Biochemist: The target is a Microbacterium protein with a pyridoxamine 5'-phosphate oxidase N-terminal domain. Its sequence is: MTIDASDRAAVAHFVRVCGSGVVATVGRDGAPQVAHIALTATDEGVLVFDAASDSREARSIRERPHVAVAVTGADTSVQLEGRARITRDEERWRLGEACSERFPGSRALDAGFEIIAVDVHGVRIHDASEHPPRVIDAAWT

The starting design, an 89-residue minibinder, is: SVLEVEISPDDSLADIAFKASEVLAIIKEAQKLGLDAKAVPSKDGKIRLVFSGSLSKEMQEKFLAKRIERLKRRGIESIERHFEPRRRR

Predicted structure:
């Protein structure tokens, strides 16, 4: 299935179907760090995951919010770039409920966990379902 | 057996996430075949996938060849393969 990189809802649907990905963050020394995460998305294309408040990724995001996320399916891989933020108050509860709906048993709203939102500004799709393979880029502004 | 995926200094954060995601997929596939697989970072900027288990060398090499081809189709070309059996040392 071909995904339109400019269609935020289609990309978000792919993310929700996959349910996990890798987040890359930048540490205090400038070195990249990666973590495997349970991952969902809103219909508007905001990525959502949780992390322990004292996790490496949460600490990195507080200081350096630029992140990248990769989601790998069978024939399609999606790279997303954006800025992460630690959610609070009403947004935290709303996105935490989205996590609980997608992942029964999620601890995202427990004390000591952060609900992290990523505002995506760029998407790259590697579509290997076709021959030759396609690479498609889109800016999300 | 050892499979190495290079993280270039020129890789963007997105490229690094992409390579890590592909490496994780390979580990999960190997585990389904009964291979003991783990990823080990190295100082030379490579991710080393180390495989061990009861599968024959031929079967391990066949598995790796297919996964190397898949990585290349997805644009990951900095790939090296080494046979490095780890037994009773």
């Amino acid at each position: 299935m071909t995904i339109d990189a400019s269609d935020r809802a289609a990309v978000a649907h792919f993310v929700r179907v996959c349910g996990s990905g890798v987040v890359a963050t930048v540490g205090r020394d400038g070195a990249p760090q990666v973590a495997h995460i349970a991952l969902t998305a809103t219909d508007e294309g905001v990525l959502v995951f949780d992390a322990a408040s004292d996790s490496r990724e949460a600490r990195s995001i507080r200081e350096r919010p630029h992140v990248a996320v990769a989601v790998t399916g069978a024939d399609t891989s999606v790279q997303l770039e954006g800025r992460a933020r630690i959610t609070r108050d009403e947004e935290r509860w709303r996105l935490g409920e989205a996590c609980s709906e997608r992942f029964p048993g999620s601890r995202a709203l427990d004390a000591g966990f952060e609900i992290i939102a990523v505002d995506v500004h760029g998407v790259r799709i590697h579509d290997a379902s076709e021959h030759p393979p396609r690479v498609i880029d889109a800016a999300w502004t | 057996s050892v499979l190495e995926v290079e993280i270039s200094p020129d890789d963007s954060l997105a490229d690094i996430a992409f390579k890590a995601s592909e490496v994780l997929a390979i580990i999960k596939e190997a585990q389904k075949l009964g291979l003991d697989a783990k990823a080990v970072p190295s100082k030379d900027g490579k991710i080393r996938l180390v495989f061990s288990g009861s599968l024959s060398k031929e079967m391990q090499e066949k598995f790796l060849a297919k996964r190397i081809e898949r990585l290349k189709r997805r644009g990951i070309e900095s790939i090296e393969r080494h046979f490095e059996p780890r037994r009773r040392r």

What is the site like?

Structural biologist: It is mostly a face of strands, with hydrophobic target residues such as V22, V34 and A68 beside the polar S77, Q79 and E81. The binder's first helix lies across it. All structures and binding effects here are computed rather than measured.

Biochemist: The first candidate has the binder swaps F18K, E22K, K62R and R74S. What happens?

Structural biologist: On the first helix, F18 rests against target S77, Q79 and H126, and E22 hydrogen-bonds to that serine. On the second, R74 bonds to the backbone of target A74, while K62 has no steady partner. Computed binding goes down sharply, leaving no reliable pose. Losing the ring and both hydrogen bonds may be responsible.

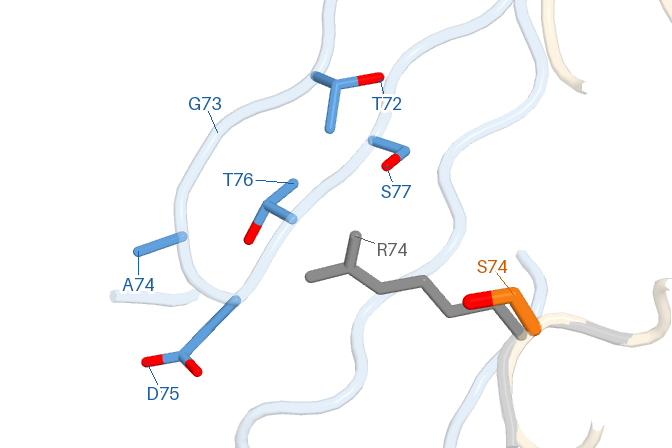
R74S is overlaid on the earlier pose near target A74 and D75, with the old side chain gray, the new one orange and target residues blue. Only one of the repeated predictions is pictured each time, with dashes for its possible hydrogen bonds; a bond that most other predictions lack is treated as absent in the text.

Biochemist: What about E22D, K28R, R73K and R74P?

Structural biologist: E22 and R74 make those same bonds, K28 grazes target H36, and R73 skims the loop around target H131. The predicted loss is large, and the placement uncertain. Aspartate may be too short to reach, and proline may distort the second helix.

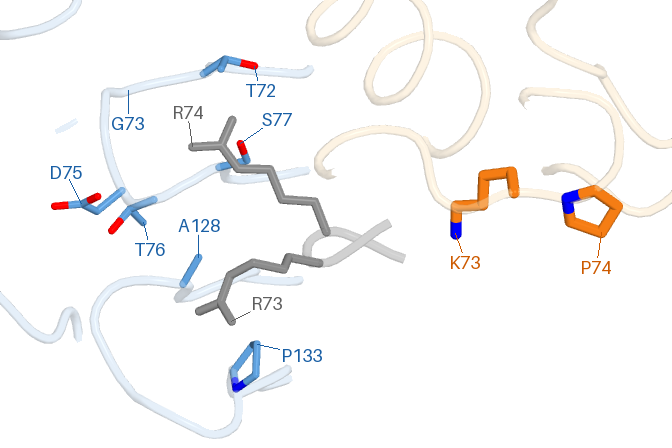
R74P and R73K are overlaid on the earlier pose near target D75 and P133.

Biochemist: And A14K, I16A, F18Y and R74T?

Structural biologist: Besides the F18 and R74 contacts, A14 meets target Q79 and E81, and I16 touches target P32. Predicted affinity is essentially unchanged. Y18 keeps the ring's contacts, while T74 disengages. K14 forms a salt bridge with target E81 but approaches the positive target R124, so the effects may cancel.

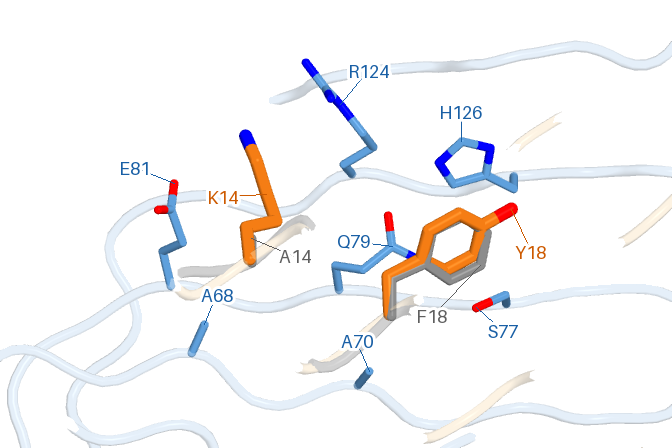
F18Y and A14K appear with target Q79, E81, R124 and H126.

Biochemist: How do L24V, I27V and P41L fare?

Structural biologist: Only L24 has a steady partner, target H36. The predicted gain is large, making this the best design so far. V24 touches target V22 as well as H36, strand residue L41 reaches target V34, and V27 stays off the interface. Added hydrophobic packing plausibly helps, though no swap is tested alone.

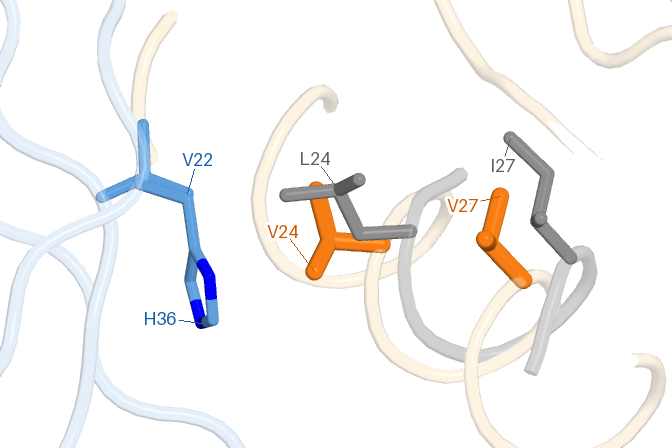
L24V and I27V appear with target V22 and H36.

Biochemist: Building on that, what of I7L, F18Y, E22H and A25E?

Structural biologist: I7 is off the interface, F18 and E22 meet around target S77, and A25 now touches target T72. Predicted affinity increases, so these swaps join the best design so far. Y18 adds a hydrogen bond to target H126. H22 keeps the bond to target S77 and, like E25, lies against target T72. Binder R74 also gains a salt bridge with target D75. These additions may outweigh two hydrogen bonds lost elsewhere.

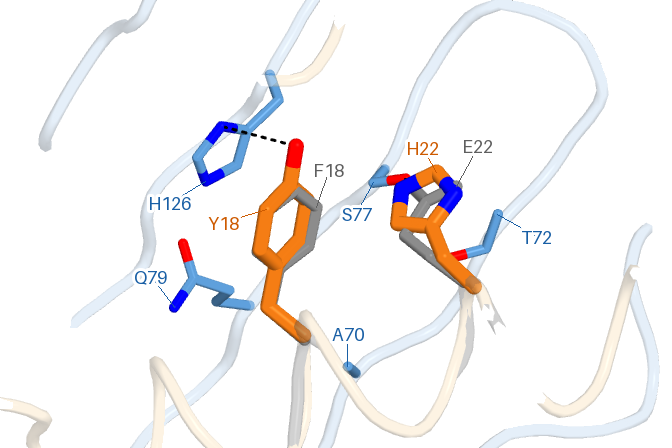
F18Y and E22H are shown with target T72, S77 and H126.

Biochemist: From there, what do L13K, Y18K and E25A do?

Structural biologist: L13 nestles among target A24, T25, V26, H66, V67 and A68, while Y18 and E25 make the contacts just described. By the model, this candidate is far less likely to bind, with no dependable pose. Lysine probably suits neither the largely nonpolar patch nor the ring's place.

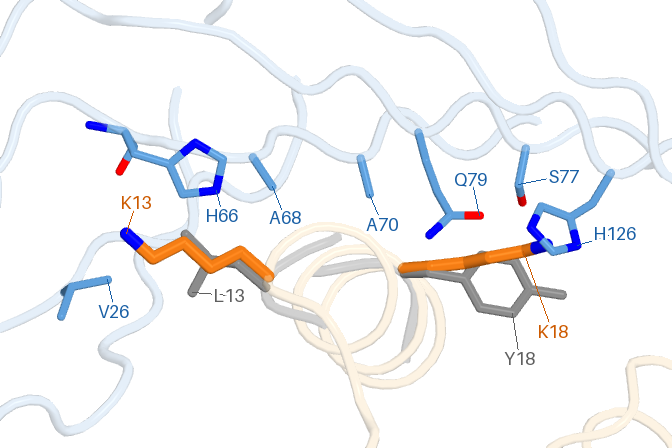
L13K and Y18K are overlaid on the earlier pose near target V26, A68 and H126.

Biochemist: What about V40E, S42T and L49I?

Structural biologist: These strand residues have no lasting target contact. Computed binding holds level, so the swaps are not kept. Their replacements make no steady contact either, which probably explains it.

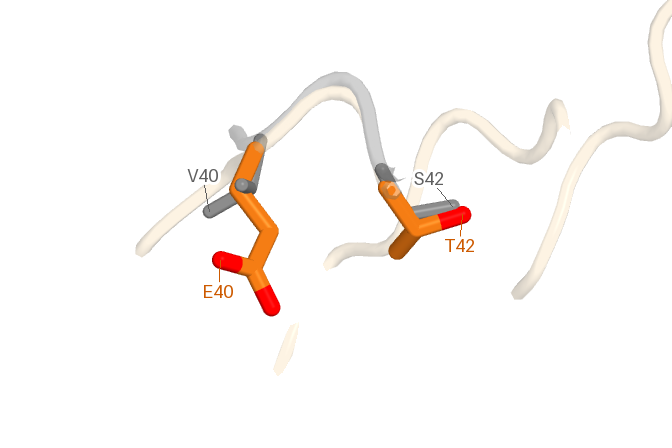
V40E and S42T are shown, with no target residue close enough to draw.

Biochemist: And A14L, I16V and E25K?

Structural biologist: A14 meets target Q79 and E81, I16 target P32, and E25 target T72. The predicted effect is neutral. L14 reaches target R124 and K25 bonds to the backbone of target G73, perhaps offsetting the hydrogen bonds that binder Y18 and H22 lose.

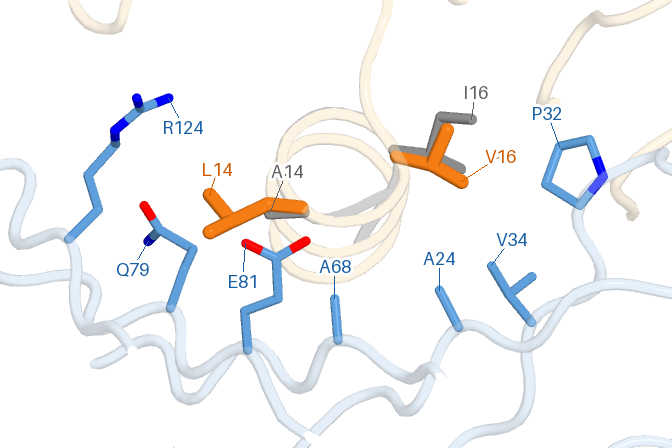
A14L and I16V appear with target P32, Q79, E81 and R124.

Biochemist: What comes of L13V, A14T, Y18Q and A20I?

Structural biologist: L13 fills its patch, A14 and Y18 flank target Q79, and A20 sits against target V22 and V34. Predicted affinity decreases steeply, and no clear pose emerges. Valine may underfill the patch, glutamine lacks the ring, and isoleucine may crowd a tight spot.

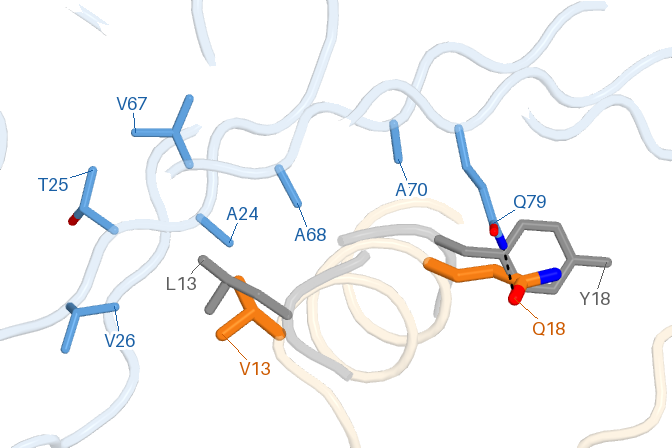
L13V and Y18Q are shown with target V26, A68 and Q79.

Biochemist: Suppose the swaps are L13E, A14E, Y18K and S21E?

Structural biologist: The first three positions sit as before, and S21 touches target V22 and A70 while hydrogen-bonding to target T72. The predicted effect is strongly negative, with no trustworthy placement. Burying several charges along the helix is probably too costly.

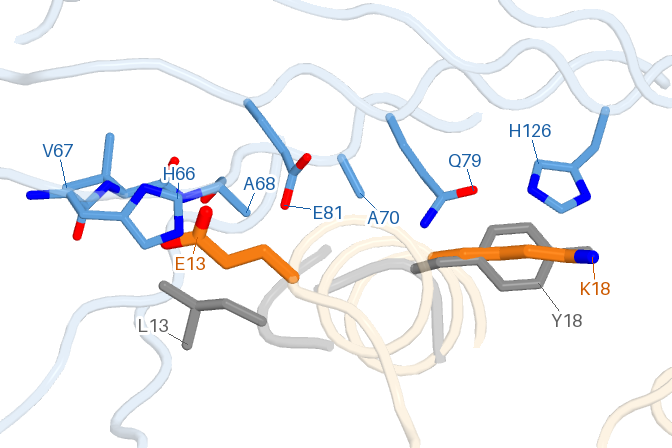
L13E and Y18K are overlaid on the earlier pose near target A68, Q79 and H126.

Biochemist: How about L13E and A14E with L41P?

Structural biologist: L13 occupies its patch, A14 adjoins target E81, and L41 covers target Q33 and V34. Computed binding goes far down, and the pose is unresolved. Likely causes are charge in the patch, repulsion from target E81 and the loss of L41's packing.

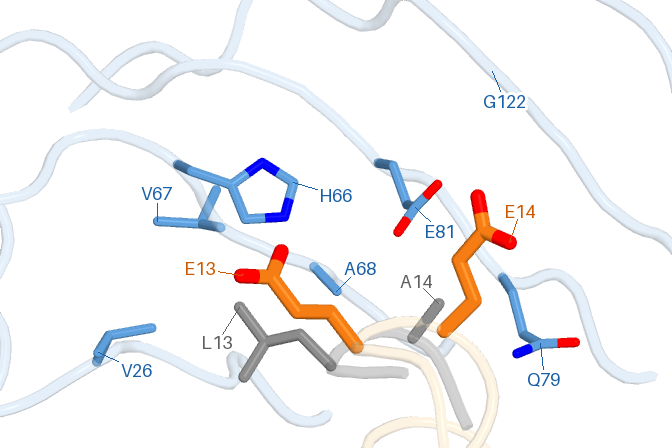
L13E and A14E are overlaid on the earlier pose near target V26, A68 and E81.

Biochemist: What happens with S12K, A17I and Y18T?

Structural biologist: S12 brushes target E81, A17 lies against target A68, V69 and A70, and Y18 bonds to target H126. There is a large predicted loss, without a credible pose. Isoleucine may wedge the helix off the strands, and threonine probably cannot replace the ring's broad surface.

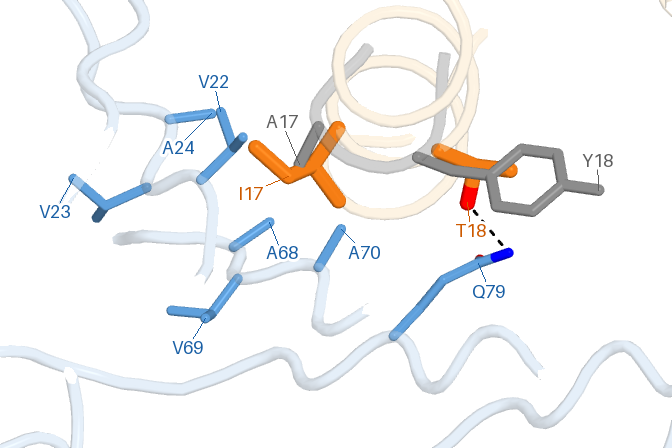
A17I and Y18T appear with target A68, V69, A70 and Q79.

Biochemist: And V24A, L41Y and R73K?

Structural biologist: V24 touches target V22 and H36, L41 covers target Q33 and V34, and R73 hydrogen-bonds to target H131. Predicted affinity decreases greatly. Binder A24 scarcely reaches its partners, Y41 retains only target V34, and K73 loses the bond. Thinner contact at all three places may add up.

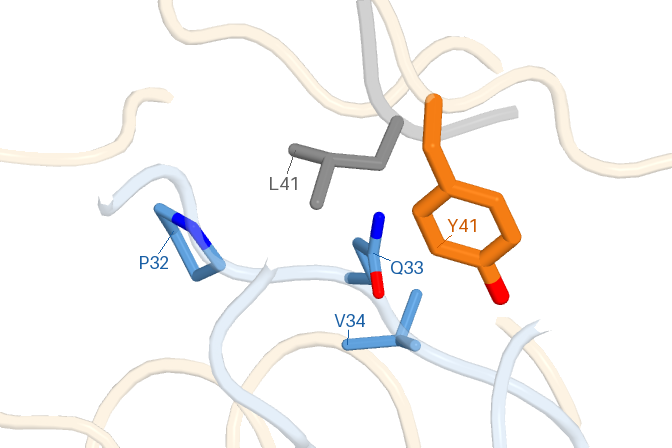
L41Y is shown with target P32, Q33 and V34.

Biochemist: What do S12K, A14Y, K28D and L41I give?

Structural biologist: S12 and A14 lie by target E81, K28 hydrogen-bonds to target S20, and L41 covers target Q33 and V34. The model finds this candidate much less likely to bind. Y14 reaches target R124, but K12 and D28 have no steady partner, and I41 only grazes target V34. The lost bond and isoleucine's different branching may both matter.

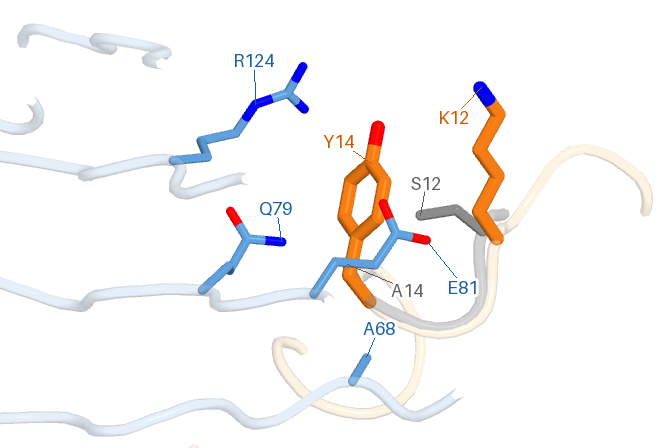
A14Y and S12K appear with target Q79, E81 and R124.

Biochemist: What about A14T, L41Y and R73P?

Structural biologist: A14 has a backbone hydrogen bond with target Q79, L41 rests on target Q33 and V34, and R73 bonds to target H131. Computed binding goes down. T14 bonds to target E81 and Y41 to the backbone of target P32, but P73 loses its bond, and binder A17 loses target V69 and A70. The first helix may sit less snugly.

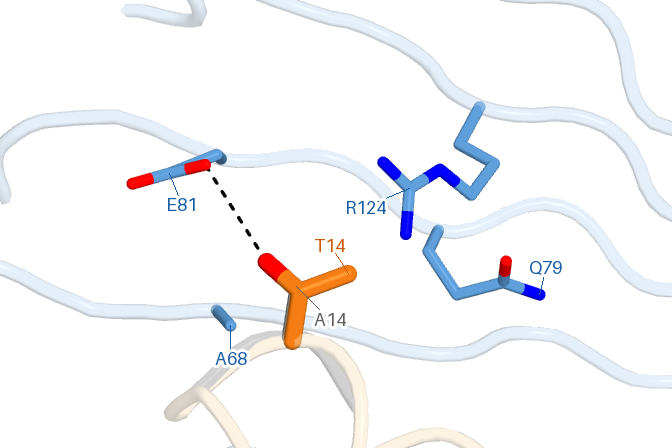
A14T is shown with target Q79, E81 and R124.

Biochemist: And Y18H, H22F and E25Q?

Structural biologist: Y18 and H22 hydrogen-bond to target H126 and S77 respectively, and E25 touches target T72. The predicted effect is negative. H18 bonds to target Q79 instead, F22 touches target T72 but has no polar group for the serine, and Q25 makes only glancing contact. Rings alone seem insufficient here.

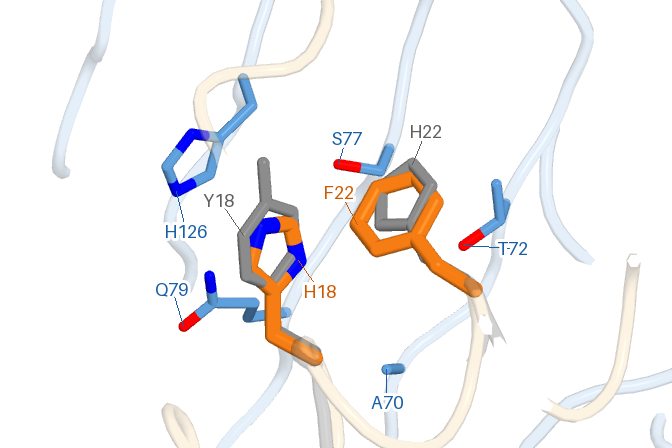
Y18H and H22F appear with target T72, S77, Q79 and H126.

Biochemist: Which design is best overall?

Structural biologist: The fifth candidate, a large predicted gain over the start, combines L24V, I27V and P41L with I7L, F18Y, E22H and A25E. Its sequence is: SVLEVELSPDDSLADIAYKASHVVEIVKEAQKLGLDAKAVLSKDGKIRLVFSGSLSKEMQEKFLAKRIERLKRRGIESIERHFEPRRRR

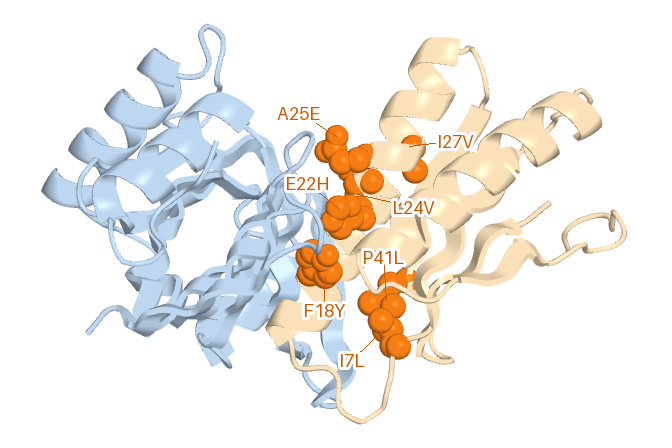
The final complex shows the target in pale blue and the binder in pale orange, with side chains that differ from the start as orange spheres.

Biochemist: So what does this target want from a binder?

Structural biologist: The predictions favor a closely seated helix, with leucine at binder position 13 in the patch around target V26 and A68, and small residues at 17, 20 and 21. They favor an aromatic ring at 18 and a hydrogen-bonding side chain at 22, best seen as tyrosine and histidine facing target H126 and S77. Binder V24 and L41 extend the hydrophobic contact over target V22 and V34, while binder K28, R73 and R74 add polar links at the edges.

Binder positions 14, 16 and 25 appear more tolerant. Since the swaps come in groups, each preference is an inference, but the predictions argue against charge at 13, losing the ring at 18, bulk at 17, 20 or 21, replacing leucine at 41, and proline at 73 or 74.